The target is a DUF5678 domain-containing protein from Chloroflexota: MYDIAERAEFIAKGQKVYEKLKGELEPAHEGEIVAIHPQSGDHFLGKSLNVADEKAFAKYPDQWLYFVRIGSPEATLPLKTW

The starting binder is a nanobody of 122 residues: QVQLQESGGGLVQAGGSLRLSCAASGTDYIILIMGWYRQAPGKERELVAGITSGGSARYADSVKGRFTISRDNAKNTVYLQMNSLKPEDTAVYYCAVVAEDTEPGGPWYEYWGQGTQVTVSS

Predicted structure:
């Protein structure tokens, strides 16, 4: 289980990366999924959560990812499935 | 809402096998990822294995080569075949799913089962 402060820091880092990308991703990729690796600032696009996750796993296996549906601010999910 | 029903837990001798099943039911959701977590007494819950709707599977290092995850998309059911069981595998095993709302632009949700006990005796 994540420590509360560690989880908040993870989410904040992921949000910072998304905000830097927002102008590029919205509106061009609205409705698509971006998987963000907050520690590196890398991101991975997919038409679905599964596709974005597969791309991110190839470089960052077994690590927490910050998922966002582009253009949908409440559609976020921190997930460790890779 | 997604409802999860685990089965297949129990008591088994070290070196033995168990197969866990978890059926997901509900309306108005698409199941994207299904997985198994476990929690031993005094420890934090940990991911054991996960599988996407496309069939990509992932495993914790401690179970690689011994456990196999699979899913039947038509039945929304995930399975965990546990072979070469060790006393260290003793835990409550939880089914979990990541689902999305069928409404466009809806959020993602995590749902958890009630857990099934696995006890491996020496």
């Amino acid at each position: 289980m994540y420590d509360i402060a560690e989880r908040a820091e993870f989410i904040a880092k992921g949000q910072k990366v998304y905000e830097k990308l927002k102008g590029e991703l919205e509106p061009a990729h609205e409705g698509e999924i971006v998987a963000i690796h907050p520690q590196s600032g890398d991101h991975f696009l997919g038409k679905s959560l599964n596709v974005a996750d597969e791309k991110a796993f190839a470089k960052y296996p077994d690590q927490w990812l910050y998922f966002v549906r582009i253009g949908s601010p409440e559609a976020t999910l921190p997930l460790k499935t890779w | 809402q997604v409802q999860l029903q685990e089965s297949g837990g129990g008591l088994v001798q070290a070196g033995g096998s168990l197969r866990l099943s978890c059926a997901a039911s509900g309306t108005d959701y698409i199941i994207l990822i299904m997985g198994w977590y476990r929690q031993a007494p005094g420890k934090e819950r940990e991911l054991v294995a996960g599988i996407t709707s496309g069939g990509s599977a992932r495993y914790a290092d401690s179970v690689k080569g011994r456990f196999t995850i699979s899913r039947d998309n038509a039945k929304n059911t995930v399975y965990l075949q546990m072979n070469s069981l060790k006393p260290e595998d003793t835990a409550v095993y939880y089914c979990a799913v990541v689902a999305e709302d069928t409404e466009p632009g809806g959020p993602w949700y995590e749902y958890w089962g009630q857990g099934t006990q696995v006890t491996v005796s020496s």

The site centres on a hydrophobic patch formed by target I33, L49, L77 and L79. To one side lie target R69 and a loop carrying S72 and E74. To the other, a target helix presents N50, D53, E54 and F57 near the terminal W82. At the start, binder W108 in CDR3 spreads across the patch, E100 pairs with target R69, and T52 and R58 in CDR2 lean against target W82.

All structures and binding changes here are computed by a model, and none is measured. Numbering runs sequentially along each chain and follows no antibody scheme. Each candidate is made from the running best, initially the starting binder.

Judge the T52M/W108V candidate: does binding to the target drop?

Prediction: Yes, it drops steeply. Binder W108 reaches target I33, L49, F67 through R69 and A75 through L77, while T52 rests on target W82. After the edits, the model cannot place the binder reliably, so there are no new contacts to read. Valine is probably too small to cover the surface that an indole ring spans, although the methionine may share the blame.

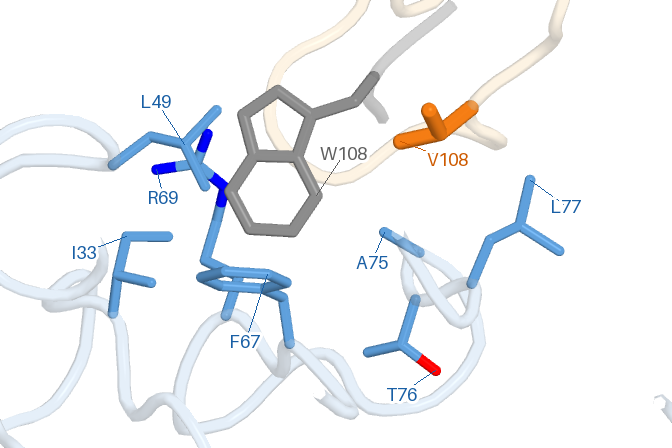
W108V is shown with the old side chain in gray, the new one in orange, and target residues including I33, L49, R69 and L77 in blue. The close-ups each come from a single predicted structure, whose polar contacts are dashed; only those that persist from model to model count as bonds in the text.

How does the L32T/T52Y candidate bind compared with the running best?

Prediction: It binds more tightly, and both edits are carried forward. Binder Y52 keeps the threonine's contact with target W82, extends to L49 and N50, and hydrogen-bonds to D53. A ring tipped with a hydroxyl seems well suited to this partly greasy, partly polar surface. In CDR1, T32 only grazes target L49, where the leucine sat snugly.

The binder also shifts. Its E110 gains a salt bridge to target R7, while S53 and G106 lose hydrogen bonds to target N50 and R69, and W108 leaves target F67. The gain belongs to the pair of edits, since neither is tested alone.

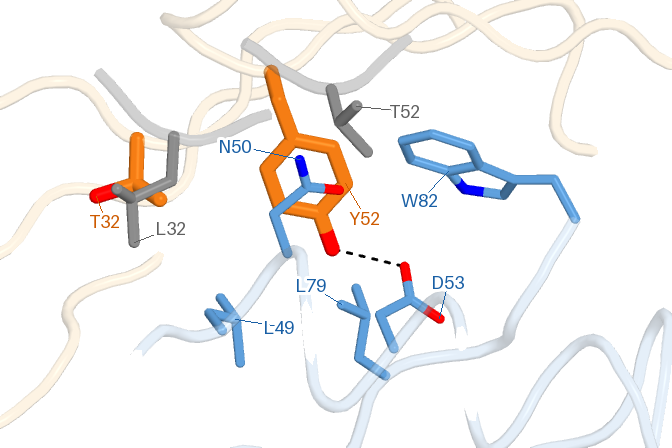
T52Y and L32T are shown with target L49, N50, D53, L79 and W82.

Does G50D/R58K/P107T do anything to binding at all?

Prediction: Yes, it strengthens it greatly, and this candidate becomes the running best. In CDR3, T107 settles against target A75, which the proline only skimmed, and the backbone of binder G106 regains its hydrogen bond to target R69. Removing proline's rigid ring may let the loop fit better. In CDR2, K58 stays against target F57 and W82 but lacks the arginine's salt bridge to D53, while binder D50, like the glycine, hardly reaches W82. These modest changes do not fully explain so large a gain.

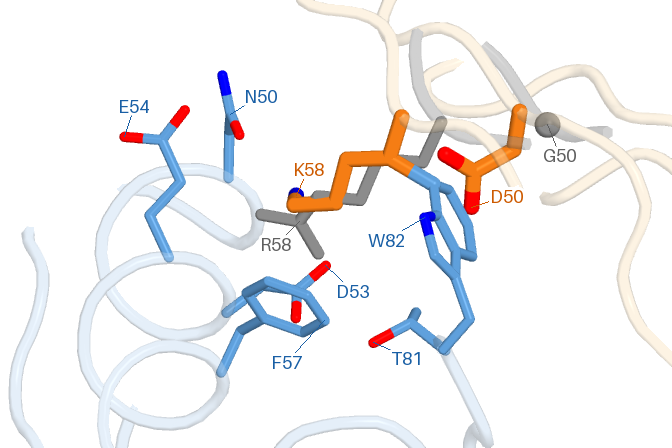
R58K and G50D are shown with target D53, F57, T81 and W82.

How does Y52T/K58R alter the way the binder recognises the target?

Prediction: Recognition worsens sharply. Both edits restore starting residues. Binder R58 recovers its salt bridge to target D53, but T52 reaches only target N50, giving up the tyrosine's contact with L49 and hydrogen bond to D53. Binder I33 also leaves target L49, and E110 leaves target L77. The added salt bridge apparently cannot make up for the lost packing.

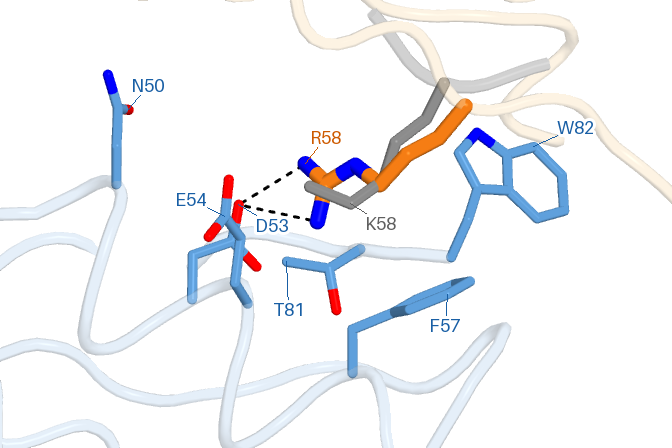
K58R is shown with target D53, E54, F57 and W82.

Gain, loss or no change from E100D/G105N/T107L?

Prediction: A large loss. Yet binder D100 keeps the salt bridge to target R69, N105 adds a hydrogen bond to target S72, and L107 touches target E74 as well as A75. The contacts do not explain the result. A shorter acid, a lost glycine or a greasy side chain beside a carboxylate could each carry a cost in CDR3.

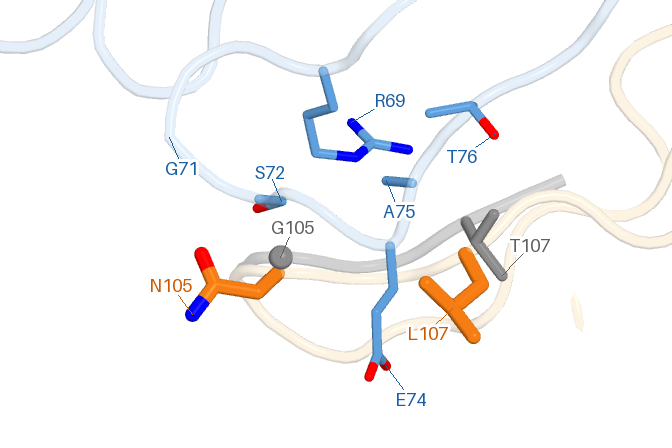
G105N and T107L are shown with target R69, S72, E74 and A75.

What is the impact of E100L/E110T on binding strength?

Prediction: Binding strength decreases greatly. In the running best, E100 pairs with target R69, while E110 pairs with target R7 and lies against L77. Binder L100 merely brushes R69, and T110 finds no lasting partner. The binder moves, and its Y52 loses hold of target D53. Neutral side chains cannot balance the target's arginines, which probably accounts for much of the loss.

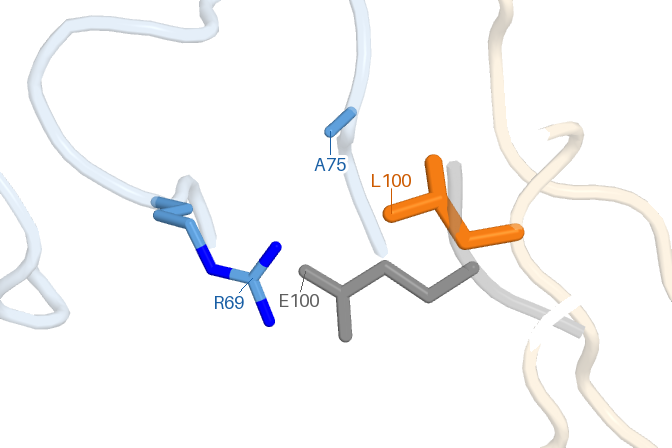
E100L is shown with target R69 and A75, the old binder laid onto the new pose.

Judge the Y59R/G106P candidate: does binding to the target drop?

Prediction: Yes, it drops a long way. Binder position 59 stays at the fringe of target W82 with either side chain. The clearer change is in CDR3, where P106 touches target E74 but loses the glycine's backbone hydrogen bond to target R69. Proline restricts the backbone and has no amide hydrogen, so it may be unable to follow the path that glycine takes.

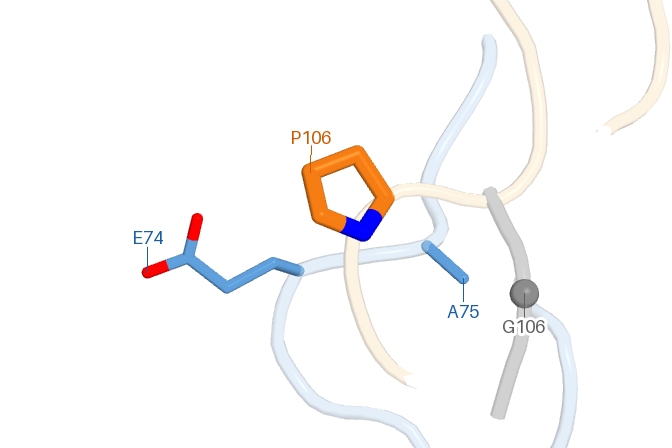
G106P is shown with target E74 and A75, the old binder laid onto the new pose.

Compared with the running best, how does the W108I/E110G candidate bind?

Prediction: It binds far more weakly. The edits remove both the binder's broad ring over the hydrophobic patch and its salt bridge to target R7, and no trustworthy bound arrangement emerges. Isoleucine fares as valine did, which suggests that position 108 needs size and flatness as well as hydrophobicity, though each came with a second edit.

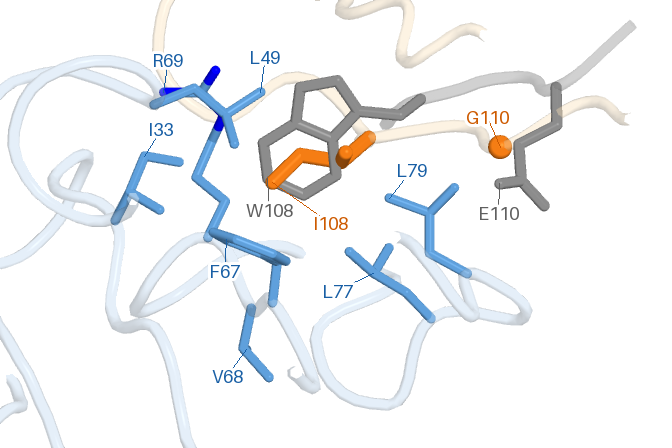
W108I and E110G are shown with target I33, L49, R69, L77 and L79.

Does S56D/G106N make any difference to binding?

Prediction: Yes, it weakens it severely. Binder S56 hydrogen-bonds to target E54. D56 bonds to target N50 instead and brings a negative charge close to E54, a likely source of repulsion. Meanwhile binder N106 lies against target R69 without the glycine's backbone hydrogen bond, and K58 comes away from target F57. Either edit could be costly.

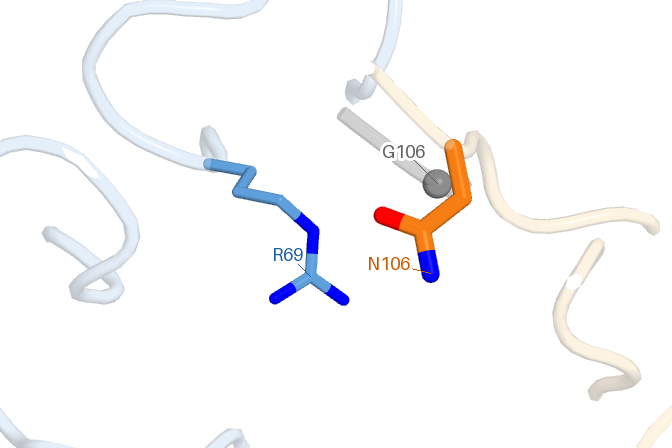
G106N is shown with target R69.

How does D50E/Y52K/Y59I change recognition of the target?

Prediction: Recognition becomes much poorer. Binder K52 forms a salt bridge to target D53 and a hydrogen bond to the backbone of W82, but gives up the tyrosine's contact with L49. Binder E50 reaches target W82 and the backbone of M1, while I59 has no stable contact. As the binder shifts, its I33, L47 and K58 part from target L49, W82 and F57, respectively. New bonds to the chain ends seem a poor trade for that hydrophobic packing.

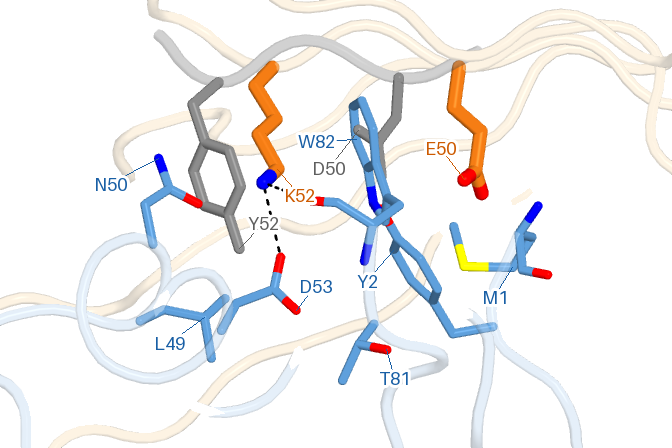
Y52K and D50E are shown with target M1, L49, N50, D53 and W82.

Is Y52R/G106A a gain, a loss or no change?

Prediction: A heavy loss. Binder R52 makes a salt bridge to target D53 but does not lie along L49 and N50 as the tyrosine does. The binder repositions, and its I33 loses target L49 too. A106 keeps the backbone hydrogen bond to target R69, though its methyl group may not be harmless. As with lysine, charge pairing at position 52 looks an inadequate substitute for the ring.

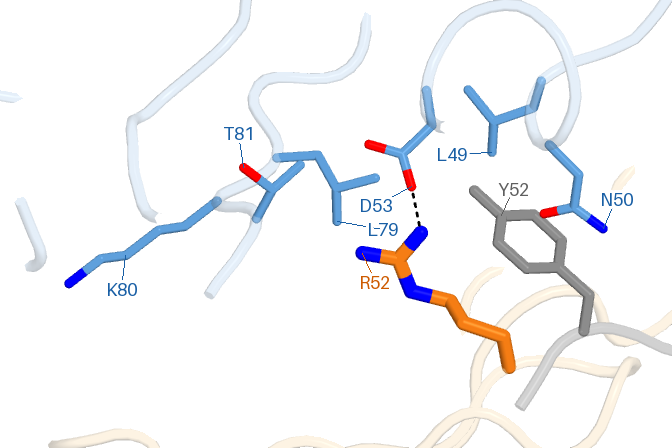
Y52R is shown with target L49, N50, D53 and L79.

What does G106A/T107E do to the strength of binding?

Prediction: Binding strength falls sharply. Binder A106 again preserves the backbone bond to target R69. E107 still touches target A75 but sets its carboxylate beside that of target E74, and binder K58 loses target F57. Repulsion is a plausible cause, although alanine at 106 is common to this candidate and the previous one and cannot be cleared.

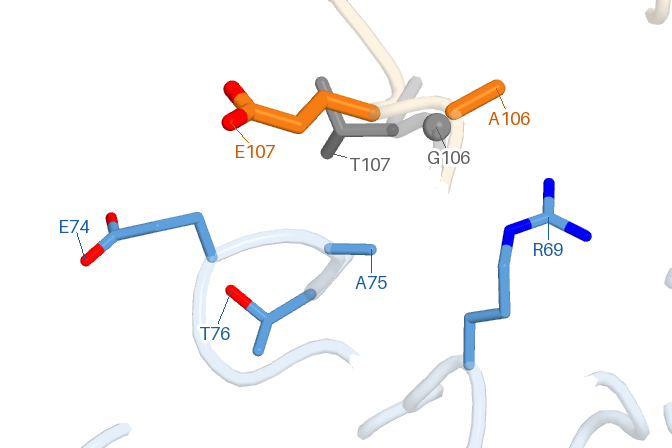
T107E and G106A are shown with target R69, E74, A75 and T76.

Judge the I33L/Y59V candidate: does binding to the target drop?

Prediction: No, it climbs, and both edits join the running best. Binder L33 keeps the isoleucine's contact with target L79 but lets go of L49, and V59 loses the tyrosine's faint contact with target W82. The new contacts appear elsewhere: framework Y37 hydrogen-bonds to the backbone of target K80, and binder D50 meets target T81, although E110 leaves target L77. The pair may act indirectly, by seating the target's tail better against the nanobody.

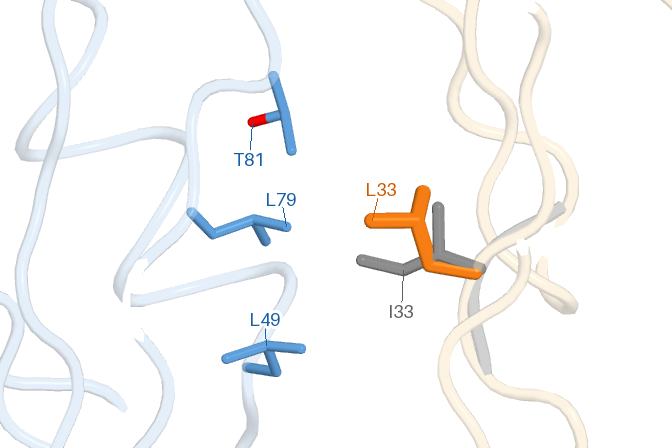
Binder edit I33L is shown with target L49, L79 and T81.

How well does the Y52R/G106L candidate bind beside the running best?

Prediction: It binds much more weakly. Binder Y52 had held target L49, N50 and D53, and the backbone of G106 had held target R69. With both replaced, the model finds no convincing way to dock the binder. Disturbing both flanks of the site may be the cause, but there are no new contacts to confirm it.

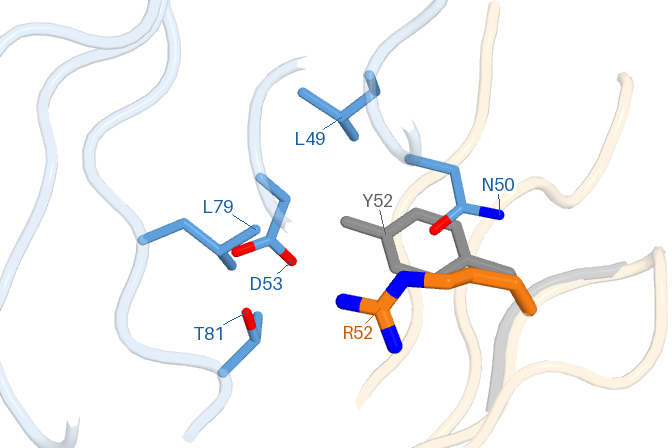
Y52R is shown with target L49, N50 and D53, the candidate laid onto the earlier design's pose.

Does E100D/D101E affect binding at all?

Prediction: Yes, it weakens it greatly, even though the net charge is the same. Binder D100 still pairs with target R69, while E101 loses the aspartate's marginal contact with it. Further away, binder Y37 loses its bond to target K80, and L47 and D50 leave target T81, although W108 and E110 pick up target F67 and L77. Both candidates carrying E100D fare badly, so glutamate's extra reach may matter even when the salt bridge survives.

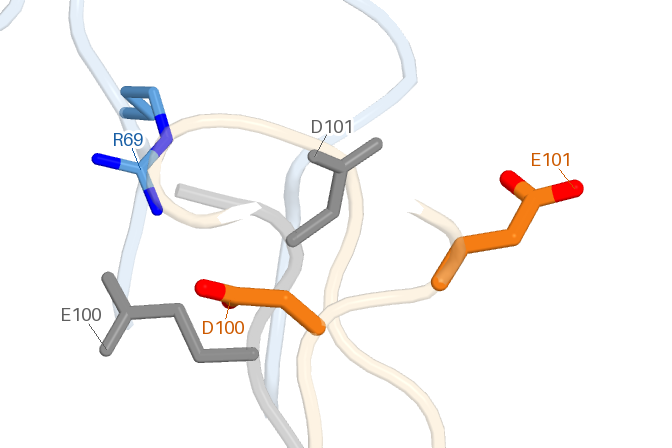
E100D and D101E are shown with target R69.

How does K58R/G105L alter the binder's recognition of the target?

Prediction: Recognition worsens, though less drastically than in the other losses so far. In this running best, K58 already forms a salt bridge to target D53 and rests on F57 and W82. R58 keeps all that and adds a hydrogen bond to the backbone of target T81. Binder L105 reaches target E30, G71 and S72, where the glycine made little contact. However, binder Y37 and D50 lose target K80 and T81, which may outweigh the additions.

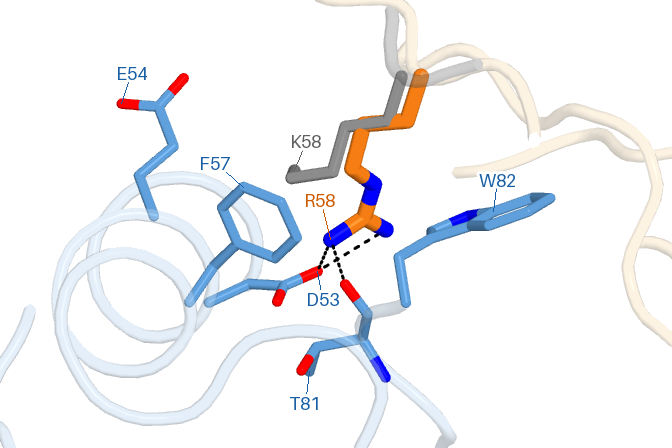
K58R is shown with target D53, F57, T81 and W82.

Gain, loss or no change from G105Q/E110Q?

Prediction: A large loss. Binder Q110 lies against target L77 and W82 but cannot form the glutamate's salt bridge to target R7. Q105 remains at the edge of the interface, and binder L47 and D50 slip off target T81. Glutamine is close to glutamate in size, so the missing charge is a natural suspect, though the lost glycine may also count.

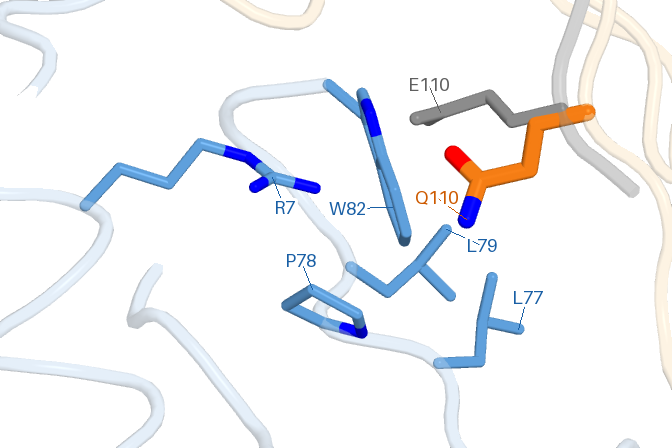
E110Q is shown with target R7, L77, L79 and W82.

What impact does G105A/G106N have on binding strength?

Prediction: Binding strength decreases steeply. Binder A105 loses the glycine's glancing contacts, while N106 keeps the backbone hydrogen bond to target R69 and adds packing against it. Little seems amiss locally, yet binder Y37, L47 and D50 lose their contacts with target K80 and T81. Glycine allows backbone angles that other residues resist, so these positions may shape CDR3 in a way that seats the whole binder.

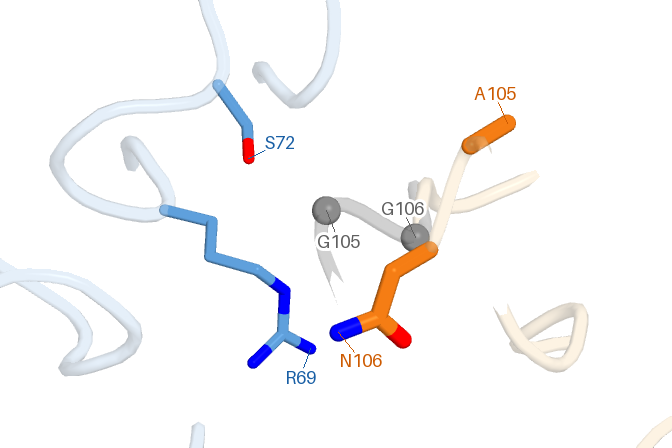
G106N and G105A are shown with target R69 and S72.

The best design overall is the I33L/Y59V candidate, which carries L32T/I33L/G50D/T52Y/R58K/Y59V/P107T relative to the start: QVQLQESGGGLVQAGGSLRLSCAASGTDYIITLMGWYRQAPGKERELVADIYSGGSAKVADSVKGRFTISRDNAKNTVYLQMNSLKPEDTAVYYCAVVAEDTEPGGTWYEYWGQGTQVTVSS

It is predicted to bind far better than the starting nanobody, and its interface is modelled with confidence.

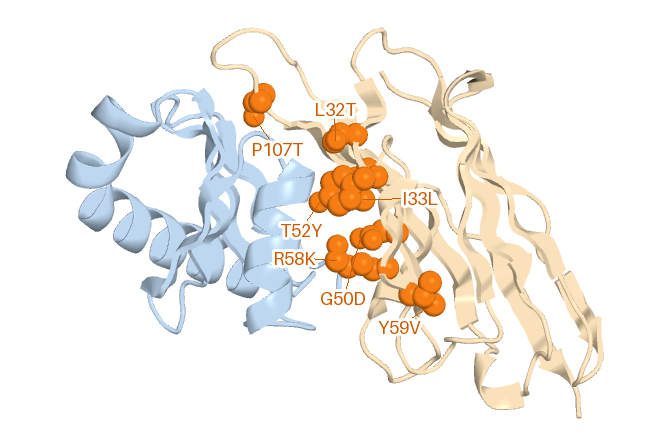
The whole final complex is shown with the target in pale blue, the binder in pale orange, and the side chains that differ from the start as orange spheres.

What, then, does this target want from a binder? Every candidate combines edits, so preferences at single positions are inferences. In CDR3, the predictions favor a broad aromatic W108 over the hydrophobic patch, with glutamates at 100 and 110 to meet target R69 and R7. They also favor glycines at 105 and 106 and a small, neutral threonine at 107 against target A75.

In CDR2, they favor Y52 to cover target L49 and hydrogen-bond to D53, a serine hydroxyl at 56 for target E54, and lysine at 58 across target F57 and W82. Binder L33 covers target L79. The framework contributes too, with Y37, R45 and W112 around target Y2, and Y37, L47 and A60 along the target's tail from K80 to W82.

The predictions disfavor shrinking binder W108, neutralising either glutamate, shortening E100, replacing the paired glycines, exchanging Y52 for a small or basic residue, and placing acids beside target E54 or E74. Extra contacts at an edited position are no guarantee of better predicted binding, especially when they come at the expense of contacts elsewhere.